# Designing a Minibinder for a CbrC Family Protein

The target is a CbrC family protein from Actinomycetota, possibly a single domain of it.

Target sequence: MSPGETTGRGNARSRRELPTFRYHPDPAANGAFEQMDGRCLVCGENPGWLYVLGAYGPRNLRDEVCPWCIADGSAASTHEVRFTEIVDAPDAIPEAVIRELEERTPGFSGWQQERWLFHCDDAAAFVGPAGWEDLEDHPDALGALRVQIAGWGMDADETEMLVGSLDVDGSATAYLFRCLHCGTHLAYADLE

Starting minibinder, 63 residues: RRFRRIRFRYYLFQYRLLERRLGAYRRRYRRTGDPRRRRYLRHRVRYQRDRTRRFYERYILRR

Computed backbone of the complex, before any changes:
Amino acid sequence: MSPGETTGRGNARSRRELPTFRYHPDPAANGAFEQMDGRCLVCGENPGWLYVLGAYGPRNLRDEVCPWCIADGSAASTHEVRFTEIVDAPDAIPEAVIRELEERTPGFSGWQQERWLFHCDDAAAFVGPAGWEDLEDHPDALGALRVQIAGWGMDADETEMLVGSLDVDGSATAYLFRCLHCGTHLAYADLE
Amino acid sequence: RRFRRIRFRYYLFQYRLLERRLGAYRRRYRRTGDPRRRRYLRHRVRYQRDRTRRFYERYILRR
Repeated sequence: MSPGETTGRGNARSRRELPTFRYHPDPAANGAFEQMDGRCLVCGENPGWLYVLGAYGPRNLRDEVCPWCIADGSAASTHEVRFTEIVDAPDAIPEAVIRELEERTPGFSGWQQERWLFHCDDAAAFVGPAGWEDLEDHPDALGALRVQIAGWGMDADETEMLVGSLDVDGSATAYLFRCLHCGTHLAYADLE
Repeated sequence: RRFRRIRFRYYLFQYRLLERRLGAYRRRYRRTGDPRRRRYLRHRVRYQRDRTRRFYERYILRR
């Protein structure tokens, strides 16, 4: 299928291009959206994609909303939910950025509650979960991870041991971000 | 034995983080006048408080 084109619309509406999400550019690859048959609670359509992670609020919305109703904010406003929660953003971050993250950006899954990273007075874009193999070519992200892990009270040997053990499928995982303005890579880690 | 020490230090850090987040939700709840947002934040305060307590009991207190 050619990029940007759809051919016909059968019983399922899976042929629409996914919306663009500034702060989460590839949410399908990261497992936030899955192709499946089902109606969106917000628009009533069966567009062929649903959000498979939960939302924070009175209704979880797992498998009940489509990417387009996340992108335009209608899912968050209709059901009074947020797809990410930002509790400790730097003061310089505009409120509109926080609203976009919370209301119009698909979340991601981790061992602990997600934490969004910021750089250059903006939110960074979430690239994906990362292990050592994904991080070894990003010394800026590795530097940030070492600072974070040392802040848990680890000595240098313990810090390097933990960094080297990071694995997308393991009990210690990193979450990789990229600044939209300067290209700096950022990361944090969590443990099961 | 190194991993056990590392995990416990991480759990202590995580517990302190959960306490800070609970405080942030409580402050937002106290400041918010909008009824729909207060309702949302009440649920979040309750959830975060219960999560913080369970985390402490499971990972901190048992030590």

Everything below is computed, not measured: the structures are models, and each verdict on binding comes from a predicted score for the interface.

## Around Met161 and Gln113

The first variant carried R2Q/I6P/R28M, three mutations in the binder's helix 1. Per the model, together they probably lowered affinity for the target, so the starting design remained the current lead. Arg2 had packed on the target's Met161, Ile6 on Met154 and Glu158, and Arg28 had hydrogen-bonded to the backbone of Ile86. None of the replacements could be placed reliably. Proline tends to disrupt helices, which may have contributed, but the three effects can't be separated.

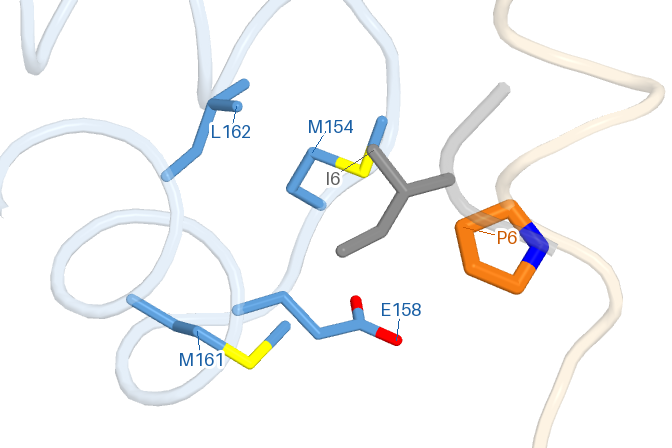
I6P laid onto the earlier design's pose, near the target's Met154, Glu158, Met161 and Leu162, with the old side chain in gray, the new one in orange and the target in blue. Each close-up shows one of several predicted models, with close polar atoms joined by dashes; the text counts only contacts that most of the models share.

Next came Q48M, in helix 2. Predicted binding was essentially unaffected by it, and the lead stayed unchanged. Gln48 had made only marginal contact with the target's Gln113, and Met48 did the same. Elsewhere, the binder's Arg7 lost its packing on Leu191. With so little contact at position 48 before or after, the swap probably had little to act on.

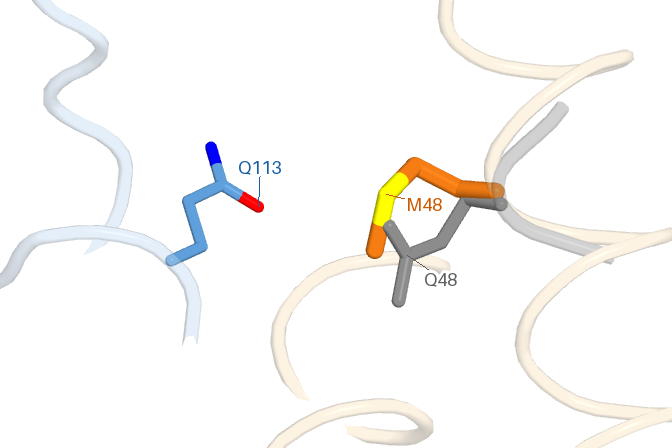
Q48M beside the target's Gln113.

R2K returned to the start of helix 1. After this mutation, the binder was predicted to bind about as before, and it was not carried forward. Arg2 had packed on the target's Met161, whereas Lys2 only grazed it. Lysine keeps the positive charge, which may be why the thinner contact cost so little.

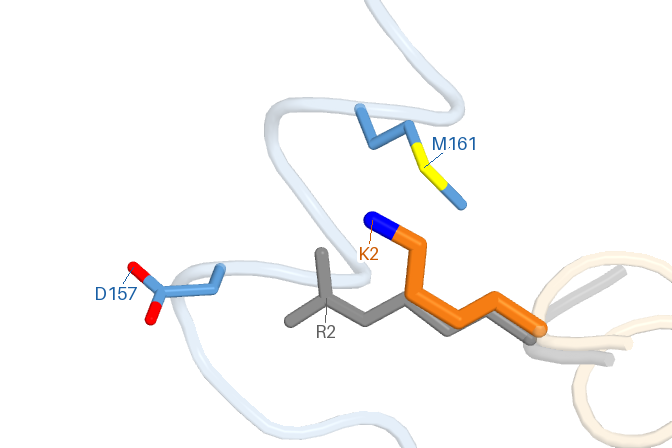
R2K near the target's Asp157 and Met161.

I6M changed one hydrophobic side chain for another in helix 1. The model had this variant engaging the target more strongly than the current lead did, so I6M became part of the new lead. Ile6 had packed on the target's Met154 and Glu158; Met6 kept both and added Met161 and Leu162. Its longer, flexible side chain probably covers more of this greasy patch. Nearby, Arg2 gained a salt bridge with Glu158, and in helix 2 Tyr40 and His43 gained packing on Tyr56 and Gly57.

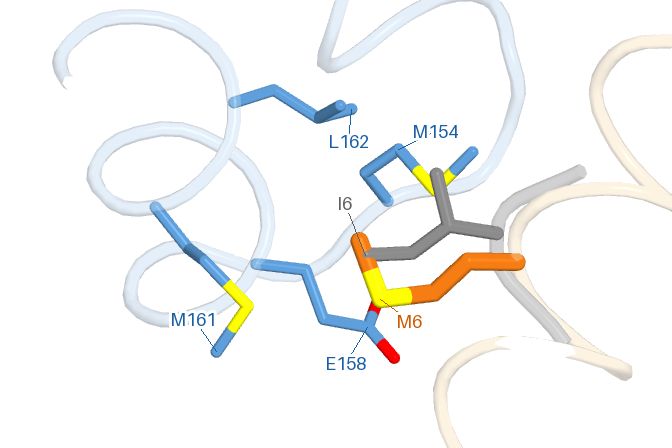
I6M against the target's Met154, Glu158, Met161 and Leu162.

## Trp152 and the Glu85 pocket

M6I/Y10W/F13V altered three neighboring contact positions in helix 1. With all three in place, the binder was predicted to hold on to the target more loosely than the current lead, which was kept. Ile6 lost the contact with the target's Leu162. Trp10 still packed on Trp152, Asp190 and Leu191 and added Gln112, but lost a hydrogen bond to the backbone of Leu191. Val13 still packed on Trp152, though it offers a smaller surface than phenylalanine. The model doesn't show which change mattered most.

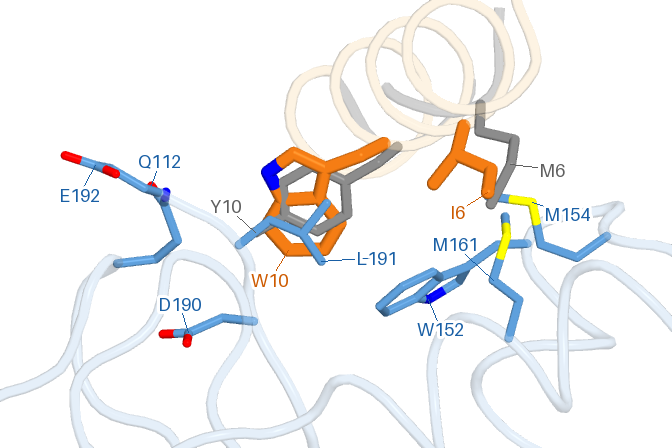
Y10W and M6I among target residues including Gln112, Trp152, Met161 and Leu191.

Y25R replaced an aromatic residue toward the end of helix 1 with a charged one. Per the model, it probably lowered affinity for the target by a large margin, and Tyr25 was retained. Tyr25 had hydrogen-bonded to the target's Glu85 and Gln113 while packing on Glu85 and Val87. Arg25 had no dependable placement, even with acidic Glu85 close by. Losing the aromatic ring that rested against Val87 is a likely part of the cost.

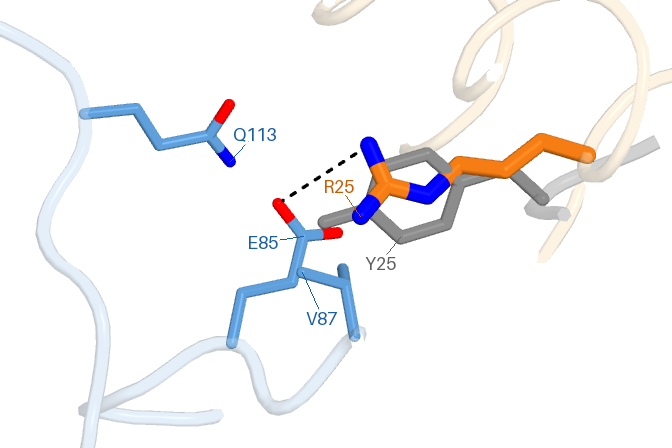
Y25R near the target's Glu85, Val87 and Gln113.

## From Ser171 to Gly57

R7N shortened a side chain in helix 1. Predicted binding was diminished by it, and the lead kept Arg7. That arginine had hydrogen-bonded to the target's Ser171 and to the backbone of Glu192; Asn7 merely brushed Leu191. Asparagine is probably too short to make the same bonds. Two new hydrogen bonds to Gln113, from the binder's Arg21 and Gln48, did not make up for the change.

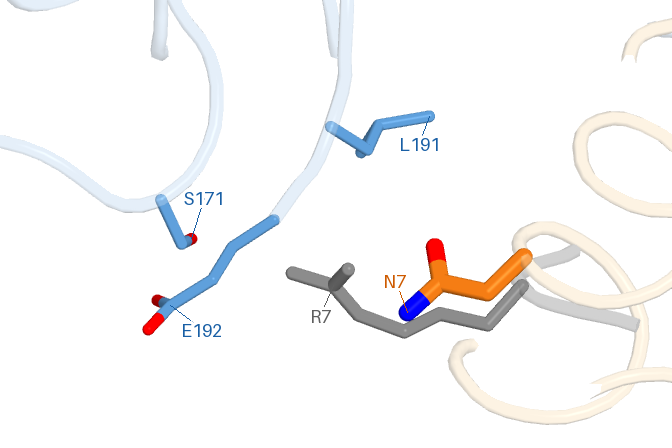
R7N near the target's Ser171, Leu191 and Glu192.

Q48M was then tried again, this time on the lead carrying Met6. The binder was once more expected to bind about as before, and Gln48 stayed. Both side chains made only slight contact with the target's Gln113. The binder's Arg21 lost its packing on Val87, with no clear effect on the prediction.

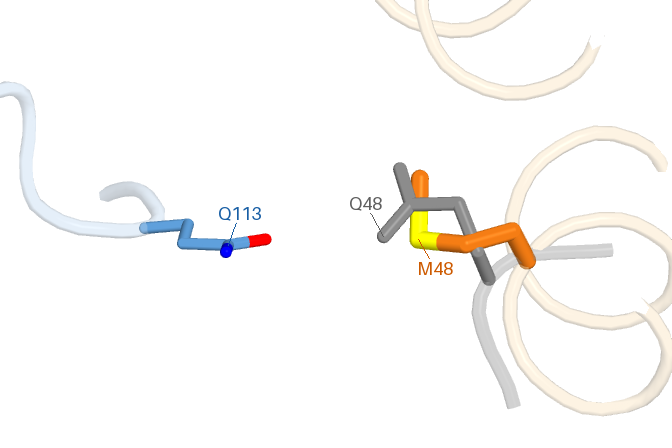
Q48M beside the target's Gln113, in the context of Met6.

R9L/R39H/R44E removed three arginines, one from helix 1 and two from helix 2. This variant was predicted to engage the target less strongly than the current lead, which was left as it was. Leu9 still packed on the target's Gly153 and Met154 but lost the salt bridge with Glu158 and a hydrogen bond to the backbone of Gly153. His39 lost a salt bridge with Glu80. Glu44 paired with Arg82 but now sat near Glu85, a like charge. Lost attraction to the target's acidic residues is a plausible shared cause, though no single mutation can be blamed.

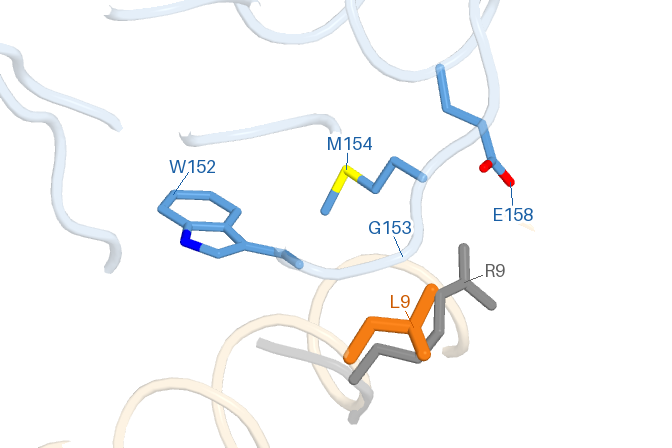
R9L near the target's Trp152, Gly153, Met154 and Glu158.

F3W/M6Q/R7L changed three contact residues in helix 1. With them, the binder was predicted to hold on to the target more loosely than the current lead, and none was kept. Phe3 had packed on the target's Met161, Met6 on the patch from Met154 to Leu162, and Arg7 had bonded to Ser171 and Glu192. No replacement settled into a trustworthy position. Polar Gln6 is a poorer match for a greasy patch, but its share of the loss is unknown.

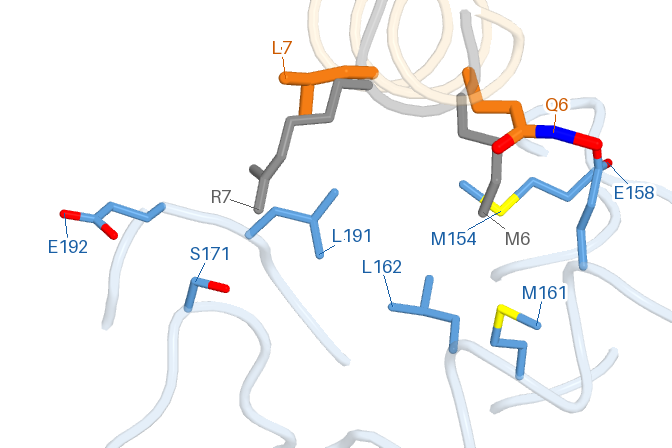
M6Q and R7L near target residues including Met154, Met161, Ser171 and Glu192.

R7L/Y10V/H43N touched both helices. Per the model, the trio probably lowered affinity for the target by a wide margin, so the lead stood. Tyr10 had packed on the target's Trp152, Asp190 and Leu191, and His43 had packed on Gly57 and Pro58 while hydrogen-bonding to the backbone of Gly57. None of the new side chains was placed with confidence. Leucine can't replace Arg7's hydrogen bonds, and valine lacks Tyr10's ring, but the contributions remain tangled.

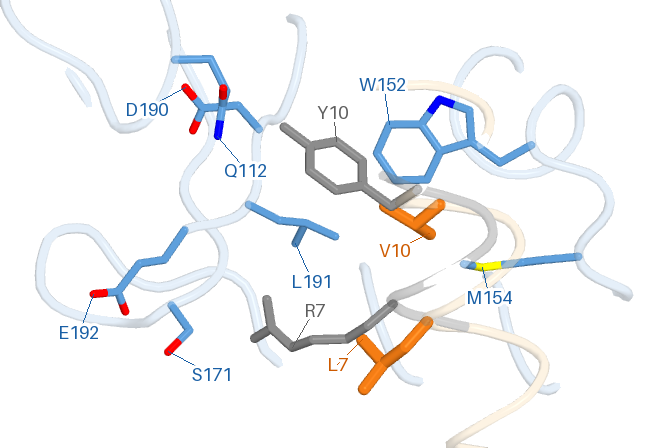
Y10V and R7L near target residues including Trp152, Ser171, Leu191 and Glu192.

## Gln113, Leu191 and Trp152

Q48R placed a positive charge at a position where methionine had already been tried. Predicted binding was diminished by it, and Gln48 remained. Arg48 actually gained contacts: a salt bridge with the target's Glu85 and a hydrogen bond to Gln113. Meanwhile, the binder's Tyr40 lost its hydrogen bond to Glu85 and its packing on Tyr56. The new arginine may have competed with Tyr40 for Glu85.

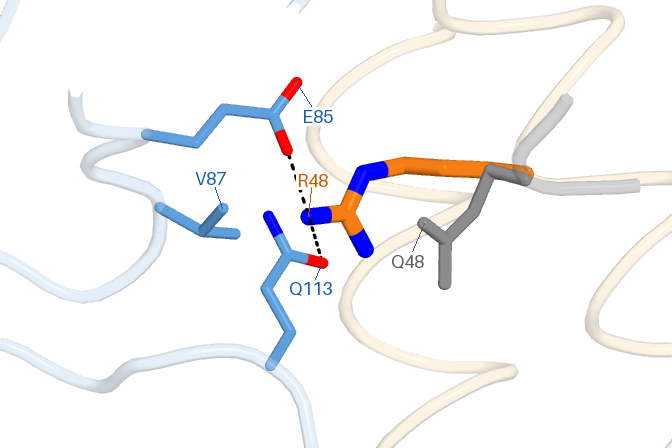
Q48R near the target's Glu85, Val87 and Gln113.

R7V/Y10F/A24G made three helix 1 side chains smaller or less polar. After these mutations, the binder was predicted to bind more loosely, and the lead didn't change. Val7 lost Arg7's hydrogen bonds and only skimmed the target's Leu191. Phe10 kept the packing on Trp152, Asp190 and Leu191 and added Gln112, but lost the hydrogen bond to the backbone of Leu191. Gly24, like Ala24, made slight contact with Val87. Valine's inability to form Arg7's side-chain bonds is one likely factor.

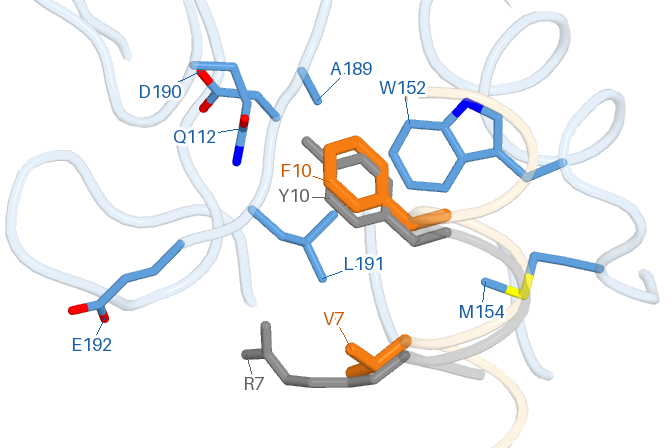
Y10F and R7V near target residues including Gln112, Trp152, Leu191 and Glu192.

F13M tested a flexible side chain against the target's Trp152. This variant was predicted to engage the target less strongly than the current lead, which kept Phe13. Met13 still packed on Trp152, but the binder's Phe3 lost Met161, and Met6 shifted from Glu158 and Met161 toward Trp152 and Leu191. An aromatic ring probably suits the tryptophan surface better.

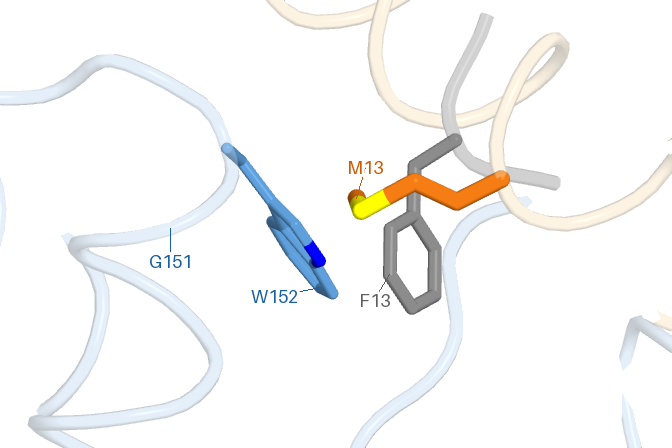
F13M against the target's Gly151 and Trp152.

## The Gln113 loop, Glu192 and Glu80

R51Y exchanged a charged side chain in helix 2 for an aromatic one. With it, the binder was predicted to hold on to the target far more tightly than the current lead, and Tyr51 was carried forward. Arg51 had made only faint contact with the target's Trp111, Gln112 and Gln113. Tyr51 packed on Gln113 and hydrogen-bonded to its backbone. Tyrosine can combine ring packing with a polar hydroxyl, which probably suits this loop. The binder's Arg21 also gained a hydrogen bond to Gln113.

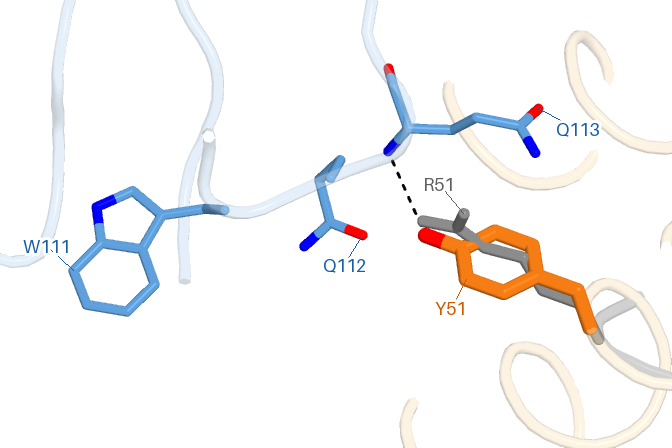
R51Y near the target's Trp111, Gln112 and Gln113.

Y11F/D34S/F55I spanned helix 1, the connecting loop and helix 2. Per the model, the combination probably boosted affinity for the target, and all three mutations joined the lead. Phe11 gave up Tyr11's contacts with the target's Glu192, including a backbone hydrogen bond, and packed on Gln112 instead. Ser34 formed a hydrogen bond to Glu80, where Asp34 had made no steady contact. Ile55 lost Phe55's faint touch on Gln112. Removing a negative charge near Glu80 may have helped, but the gain can't be assigned to any one change.

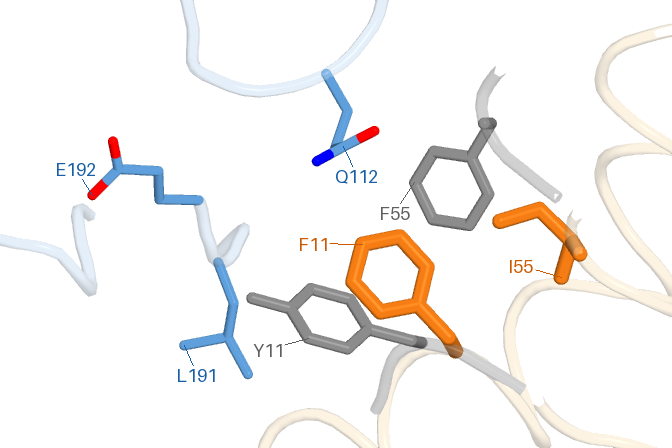
Y11F and F55I near the target's Gln112, Leu191 and Glu192.

## The final design

This last variant was the overall best, predicted to bind far better than the starting design. It carries I6M, Y11F, D34S, R51Y and F55I.

Final sequence: RRFRRMRFRYFLFQYRLLERRLGAYRRRYRRTGSPRRRRYLRHRVRYQRDYTRRIYERYILRR

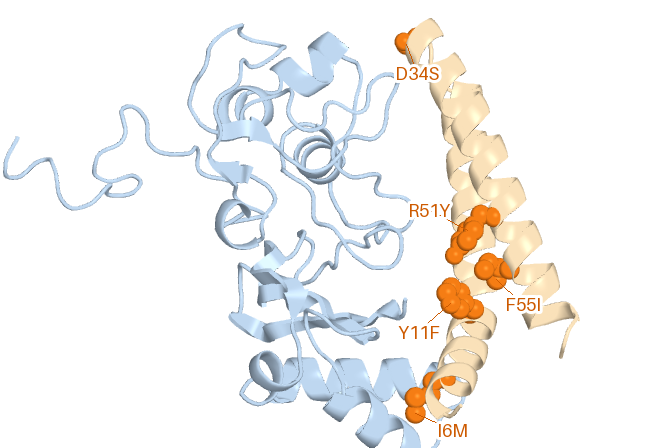
The whole final complex, with the target in pale blue, the binder in pale orange and the side chains that differ from the start as orange spheres.

## What this target wants from a binder

The predictions favor a helix 1 that presents a long, flexible hydrophobic side chain at position 6, facing the target's Met154, Met161 and Leu162. Methionine beat isoleucine there in a direct comparison; proline and glutamine appeared only in weaker combinations. Position 13 favors phenylalanine against Trp152. Methionine alone was weaker, and valine was part of a weaker group.

Position 7 favors arginine, which can bond to Ser171 and the backbone of Glu192. Asparagine alone did worse, as did the groups containing leucine or valine. Tyrosine is favored at position 25, beside Glu85 and Val87, and at position 51, beside Gln112 and Gln113. In each case it outperformed arginine by a large margin.

Other positions are less settled. Tyr10 and Arg9 make broad contacts, but their replacements were tested only in groups, as were the changes at 11, 34 and 55. Position 2 tolerated lysine in the starting design, and position 48 tolerated methionine twice.

The main things to avoid are short or purely hydrophobic side chains at position 7 and arginine at position 25. Position 48 adds a caution: arginine gained contacts with the target there, yet the predicted binding weakened. A new contact is worth having only if it leaves its neighbors' contacts intact.